Shaping a minibinder for rat glutathione S-transferase alpha-1

This site on glutathione S-transferase alpha-1 from Rattus norvegicus mixes greasy side chains with charged residues and exposed loop backbone. A binder has to cover the nonpolar surface while giving the polar groups it buries something to replace their lost water. The candidate here is a 64-residue minibinder with three helices. All structures and binding effects come from computation, and none has been measured.

Target sequence: MSGKPVLHYFNARGRMECIRWLLAAAGVEFDEKFIQSPEDLEKLKKDGNLMFDQVPMVEIDGMKLAQTRAILNYIATKYDLYGKDMKERALIDMYTEGILDLTEMIMQLVICPPDQKEAKTALAKDRTKNRYLPAFEKVLKSHGQDYLVGNRLTRVDIHLLELLLYVEEFDASLLTSFPLLKAFKSRISSLPNVKKFLQPGSQRKLPVDAKQIEEARKIFKF

Starting binder: SLREKAYFAGFFVAEFNLDPLWDTLIQLFAIILSGGSDEEFERVLEEMLERMREHQEERERRFA

Predicted complex (target, then binder):
Amino acid sequence: MSGKPVLHYFNARGRMECIRWLLAAAGVEFDEKFIQSPEDLEKLKKDGNLMFDQVPMVEIDGMKLAQTRAILNYIATKYDLYGKDMKERALIDMYTEGILDLTEMIMQLVICPPDQKEAKTALAKDRTKNRYLPAFEKVLKSHGQDYLVGNRLTRVDIHLLELLLYVEEFDASLLTSFPLLKAFKSRISSLPNVKKFLQPGSQRKLPVDAKQIEEARKIFKF
Amino acid sequence: SLREKAYFAGFFVAEFNLDPLWDTLIQLFAIILSGGSDEEFERVLEEMLERMREHQEERERRFA
């Protein structure tokens, strides 16, 4: 039996946060080693730990896996969160791609140039309200079940919960018109492993606060 | 300090999935590790900021 997975990244959400969510939802304890200095990253690279000289990297089951999607696929397969057959897996993959597209759109608003922020915010709200949330609301309505695929928990339920929380951080009013998604959010949040991960003091990363953004603006002069 | 700037640069590249800036971030880190000048660091930091703007313009065209 291998030890706990060890996650190597900055102390940041980015491409690692979904991995934290999935491990937590699967009830898997993990350790993190944060990159906090140039020396930290250099040591990882110099020791041959980074296949493509990039992070995220996860030590798991004797492997040093790179690439977030590869890492997620491995974890979901290992913990039986990736569907029972090819059809379910295809749906999970399709839904995951949509979730990741909207997540990235919302995530990058924080750092967009001030003169573009109003237009990009309006676009993100439009895509959330008129494209992505309606699609997932319809999925839940179509089968009336508690989960997106296969009437049981899979990785994509966790990915959707994460997105819905980002949507709330972005503009909580966007969920008002989606009662099934609101119920879904509450239901998945109540799962014991997820509930634990949502508690203050867990390994879940909080949003970047205004103070951090202000410091970044001073440093990068934008 | 330059180390604080390097850390914040790394944090924001990681936090916001700014993959195209990774090589420039590595250059910033290399300047710190080698004891390079403030002028050299600020020049590369300005390059990073320019690449960030180009990245945002490319994404806007893709999603338009």

Each variant is built on and compared with the reference, the best design so far, beginning with the starting binder. Residues belong to the binder unless identified as the target's.

1. With A9F/Q56M, the binder is predicted to perform like the reference. In helix 1, Phe9 meets the target's Phe220, as alanine already does. In helix 3, Met56 turns glutamine's glancing approach into packing against the target's Gln108, Ile111, Cys112 and Lys120. Losses elsewhere, including Phe16's backbone hydrogen bond to target Gln108, may offset this. Neither mutation is kept.

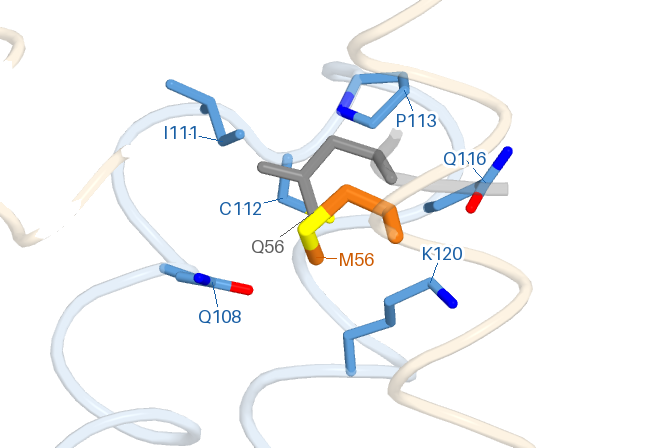
Q56M near target Gln108, Ile111, Cys112 and Lys120, with the old side chain gray, the new one orange and target residues blue. These views use one predicted model apiece and draw its polar contacts as dashes; the description keeps to bonds found in a majority of the models.

2. N17F/W22Y likely disfavors complex formation. Asn17, in the loop after helix 1, hydrogen-bonds to the backbone of target Arg15; phenylalanine loses that bond while reaching the target's Glu104 and Met107. In helix 2, Tyr22 retains a hydrogen bond to the backbone of target Asp53 but gives up the target's Phe10, Leu41 and Val55. Either change could be responsible, and the reference stands.

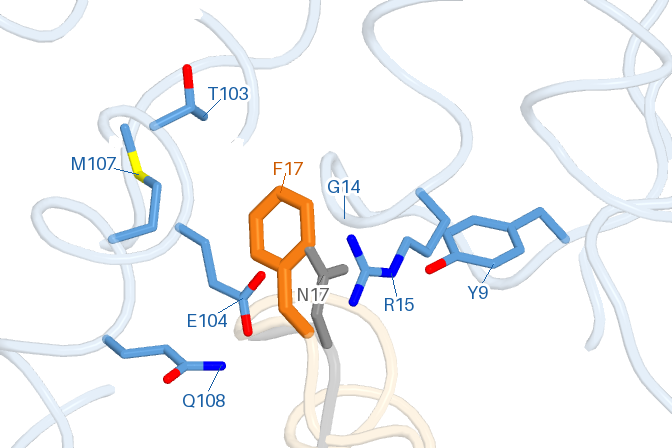
N17F beside target Gly14, Arg15, Glu104 and Met107.

3. In mutant N17D, predicted target binding is diminished. Aspartate forms a salt bridge with target Arg15 but loses the hydrogen bond to its backbone and the packing against target Gly14. Neither aspartate nor phenylalanine has asparagine's side-chain hydrogen bond donor, which suggests that the amide matters here. Asn17 stays.

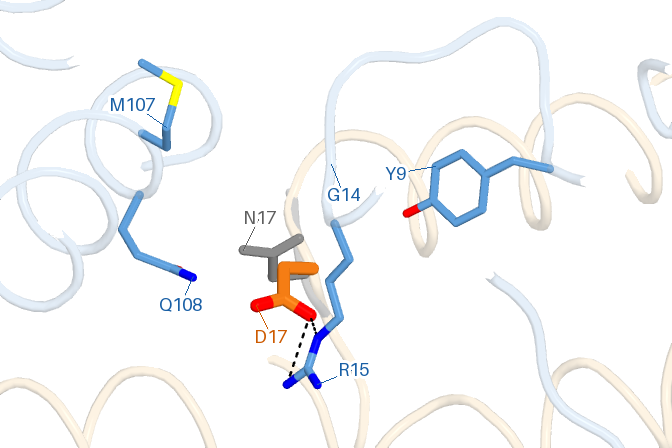
N17D beside target Gly14 and Arg15.

4. My read on F29W is a probable loss in predicted affinity. The larger ring in helix 2 keeps phenylalanine's contacts with the target's Phe10, Pro38 and Leu41 and adds its Ile35 and Ser37. However, Ala9 and Leu45 lose target Phe220, so the extra bulk may shift how the binder sits. Phe29 is retained.

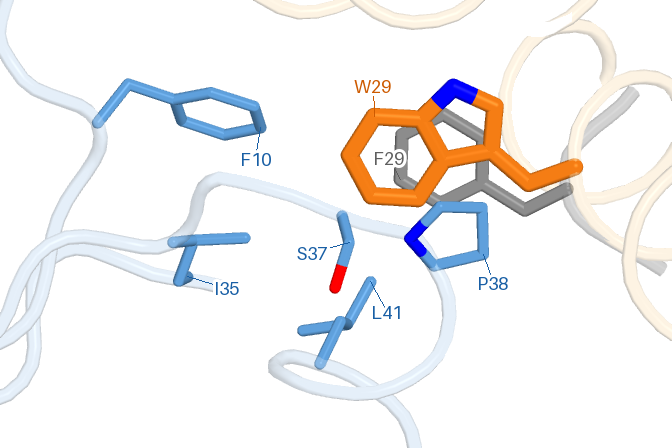
F29W among target Phe10, Ile35, Ser37, Pro38 and Leu41.

5. One would expect the R53N variant to bind about as tightly as the reference. Arginine and asparagine at this helix 3 position both merely graze target Pro113, so removing the charge probably disturbs little of importance. The mutation is not carried forward.

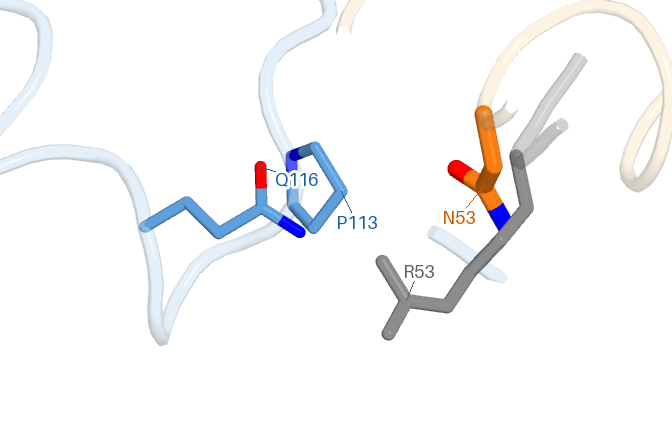
R53N near target Pro113 and Gln116.

6. With F11W, the binder is predicted to outperform the reference. In helix 1, Phe11 lies against the target's Asn11, Ala12 and Val208. Tryptophan trades the first of these for target Gln212, and its broader ring plausibly spans the gap between the target's early loop and last helix better. Asn17 also gains a hydrogen bond to target Glu104. This variant becomes the reference.

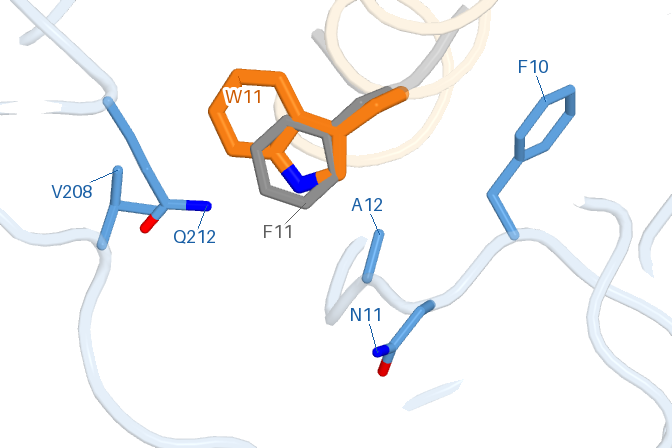
F11W among target Asn11, Ala12, Val208 and Gln212.

7. F12W/A14R likely disfavors complex formation severely. In the reference, Phe12 nestles among the target's Ile111, Ala216, Phe220 and Phe222, while Ala14 sits against its Tyr9 and Phe10. Enlarging these helix 1 residues may overcrowd the site, but the variant cannot be placed reliably, so there are no new contacts to test that idea. Both mutations are dropped.

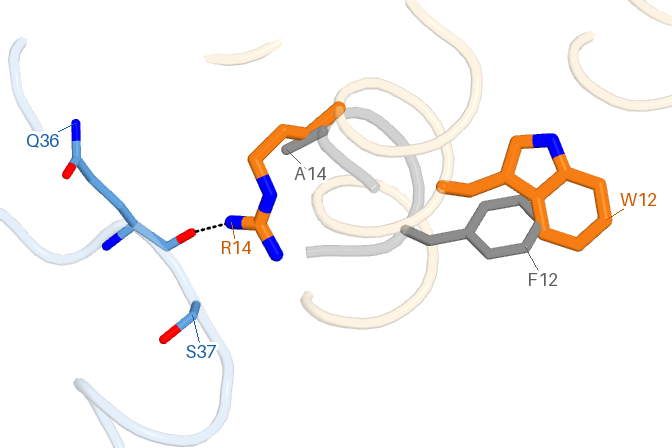
F12W/A14R near target Gln36 and Ser37, with the old binder laid onto the new pose.

8. Mutant G10A/L33S shows diminished target binding in the model. Ala10 in helix 1 presses on target Phe10, which glycine scarcely reaches. In helix 2, Leu33 covers the target's Pro38, Glu39 and Glu42, whereas serine only brushes the proline. Lost coverage or crowding by the added methyl could explain the decline, and the reference is unchanged.

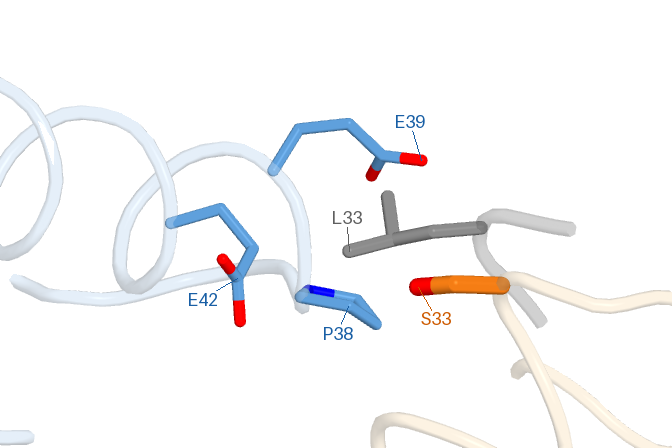
L33S beside target Pro38, Glu39 and Glu42.

9. For Q56V, my read is probably no real difference in computed affinity. In the current reference, Gln56 hydrogen-bonds to the backbone of target Ile111. Valine substitutes nonpolar contact with the target's Ile111 and Pro113, apparently an even exchange. Gln56 remains.

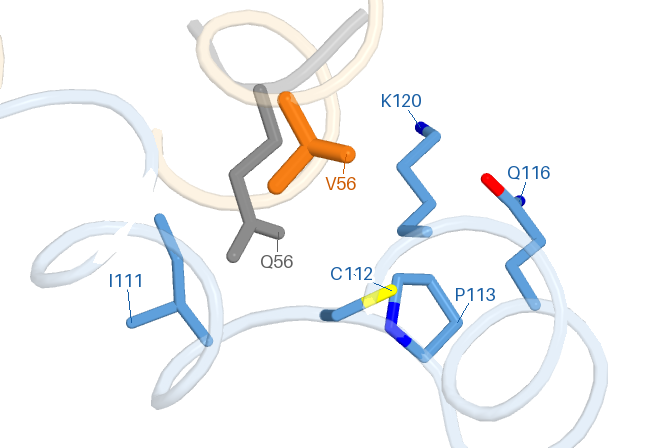
Q56V near target Ile111 and Pro113.

10. One would expect W22F/I26A to bind more weakly than the reference. Phe22 cannot donate tryptophan's hydrogen bond to the backbone of target Asp53, and its packing shrinks to target Gln54 alone. A helical turn away, Ile26 has only marginal contact with the target's Leu41 and Lys45 to lose. Position 22 is thus the likelier cause, although the pairing leaves that unproven. Neither mutation is kept.

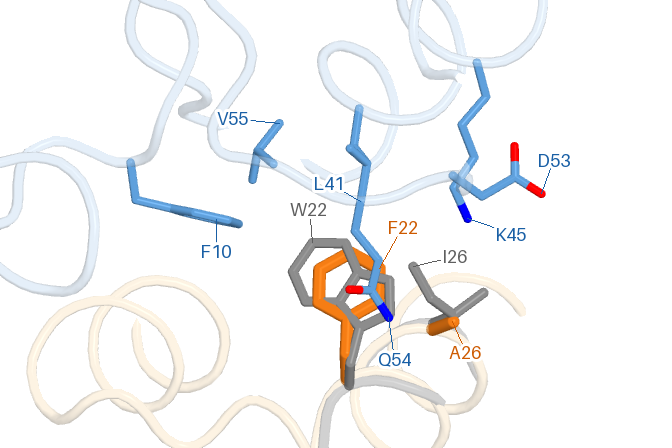
W22F/I26A near target Leu41, Lys45, Asp53 and Gln54.

11. With W11V/L18N, the binder is predicted to underperform the reference by a wide margin. Valine falls short of the target's Val208 and Gln212 and hardly reaches its Ala12. In the binder's loop, Asn18 exchanges leucine's packing against target Ile111 for a hydrogen bond to target Gln108, and neighboring Asn17 loses its hydrogen bonds to the target. An emptied patch and a disturbed loop may both contribute. The reference holds.

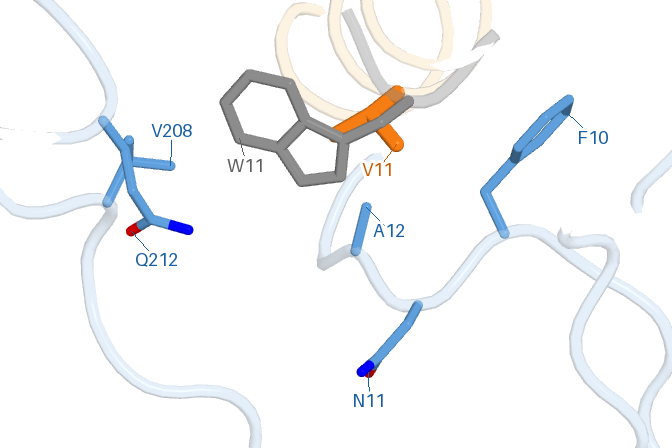
W11V with target Ala12, Val208 and Gln212.

12. W22Y/R59Y likely leaves complex formation unaffected. Tyr22 covers less than tryptophan, but it retains the target's Gln54 and Val55 and hydrogen-bonds to the latter's backbone. In helix 3, Tyr59 replaces a salt bridge to target Glu104 with a hydrogen bond to the backbone of target Met105. An aromatic donor may suffice at position 22, though compensation by Tyr59 is possible. The pair is not adopted.

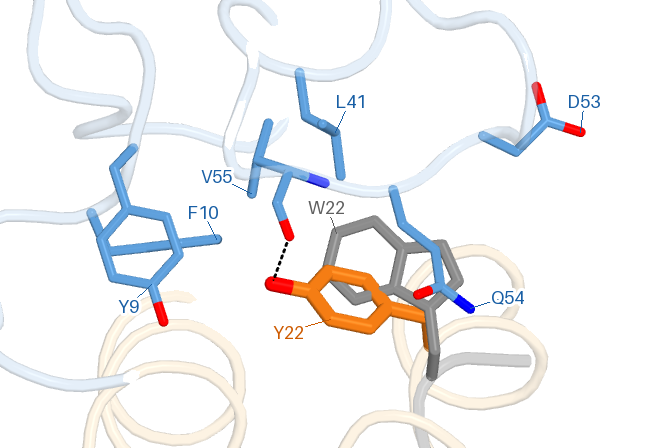
W22Y near target Asp53, Gln54 and Val55.

13. In mutant G10W, modelled target binding is greatly diminished. Tryptophan reaches the target's Phe10, Pro38 and Leu41, the very residues that Phe29 covers in the reference. Meanwhile Phe12 loses target Phe222, and Phe16 loses its backbone hydrogen bond to target Gln108. Glycine's lack of a side chain probably lets helix 1 seat properly, and it stays.

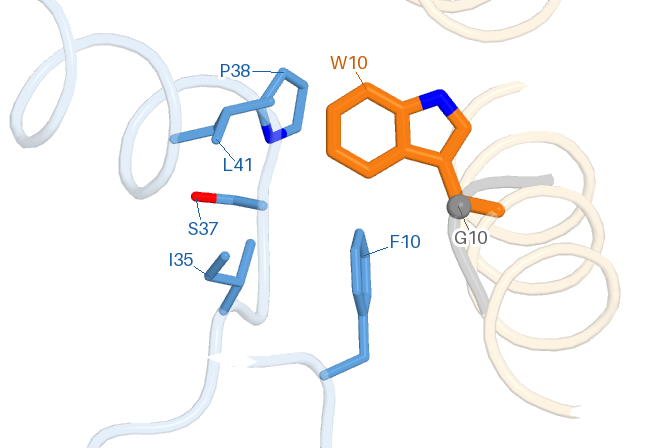
G10W beside target Phe10, Pro38 and Leu41.

14. I read Y7L/M52F as a probable gain in predicted affinity. Leu7 in helix 1 rests on target Gln36, just as tyrosine does. In helix 3, Met52 meets only target Phe222, whereas Phe52 also engages the target's Ile111 and Phe220. An aromatic ring filling out this hydrophobic cluster is an appealing explanation, but neither mutation is tested alone. Both enter the new reference.

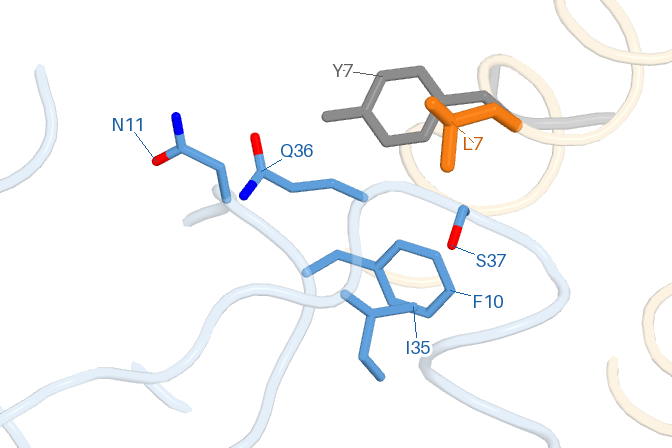
Y7L near target Ile35, Gln36 and Ser37.

15. One would expect L45Y/A64W to hold the target about as tightly as the reference does. Both original residues make little contact. Tyr45 in helix 3 now packs against target Ile219 and hydrogen-bonds to its backbone, while the terminal Trp64 lies on the target's Lys120 and Leu123. Phe52 loses target Ile111, which may cancel these peripheral gains. Neither mutation is retained.

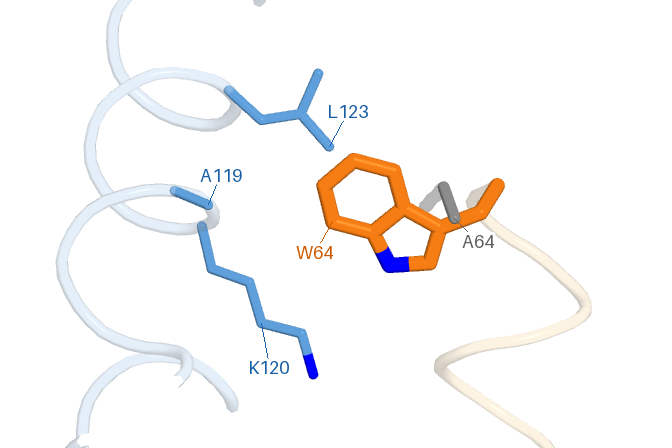
A64W near target Ala119, Lys120 and Leu123.

16. With R59M/A64Q, the binder is predicted to outperform the reference slightly. Met59 gives up the salt bridge to target Glu104 but stays against target Gln108, to which His55 gains a hydrogen bond. Residue 64 goes from skimming target Lys120 to skimming target Arg127. These contacts do not clearly explain the small gain or assign it to either mutation. The pair is carried forward.

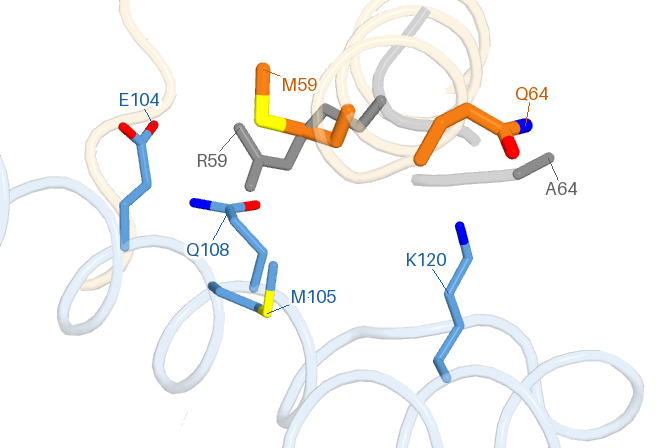
R59M/A64Q with target Glu104, Met105, Gln108 and Lys120.

17. W11L/M59H likely disfavors complex formation. Leu11 touches target Phe10 and abandons the target's Ala12, Val208 and Gln212. His59 keeps target Gln108 and adds target Glu104. Loss of the large ring would fit the other results at position 11, although histidine may share the blame. The reference is unchanged.

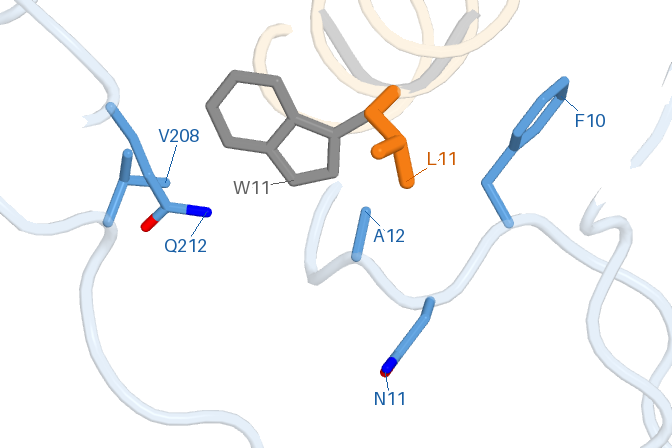
W11L with target Phe10, Ala12, Val208 and Gln212.

18. In mutant L33R, predicted target binding is preserved. Arginine's long side chain maintains leucine's packing against the target's Pro38, Glu39 and Glu42 and forms a salt bridge with the last. Such pairs often yield little near solvent, where both charges are already well hydrated, and that may apply here. Leu33 stays.

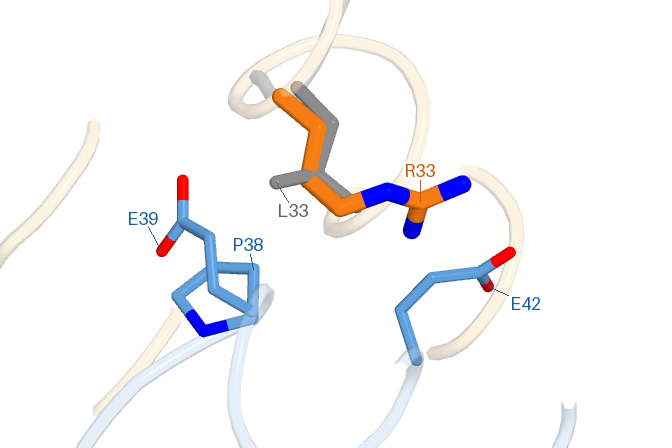
L33R beside target Pro38, Glu39 and Glu42.

The best design overall is variant 16, which carries Y7L/F11W/M52F/R59M/A64Q. It is predicted to bind far better than the starting binder, and its interface is modelled with confidence.

Final binder: SLREKALFAGWFVAEFNLDPLWDTLIQLFAIILSGGSDEEFERVLEEMLERFREHQEEMERRFQ

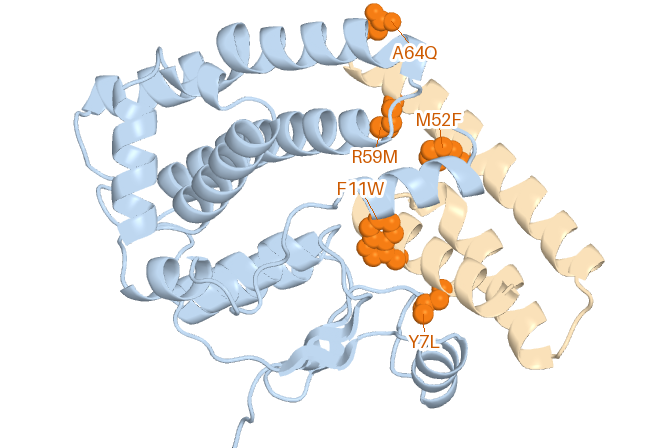
The whole final complex, with the target pale blue, the binder pale orange and the side chains that differ from the start as orange spheres.

The predictions favor an interface carried by well-fitted aromatic rings. Position 11 does best with tryptophan, reaching the target's Ala12, Val208 and Gln212. Phe12 and Phe52 share the target's Ile111, Phe220 and Phe222, though the benefit of Phe52 cannot be separated from that of Leu7. Position 29 prefers phenylalanine to tryptophan, and position 33 appears to need enough length to cover the target's Pro38, Glu39 and Glu42, which leucine or arginine supplies.

They also favor hydrogen bonds to the target's loop backbone, from asparagine at position 17 and from an aromatic donor at position 22, where tryptophan is better supported than tyrosine. Glu15 and Asp19 add polar contacts with the target's Arg13 and Arg15, respectively, but no variant tests them. Positions 53 and 56 appear tolerant, and the salt bridge from position 59 seems dispensable.

The predictions argue against bulk at Gly10, enlarging Phe12 and Ala14 together, replacing Asn17 and, probably, putting smaller aliphatic residues at position 11. On this target, added contact seems to help only when the rest of the binder can stay seated.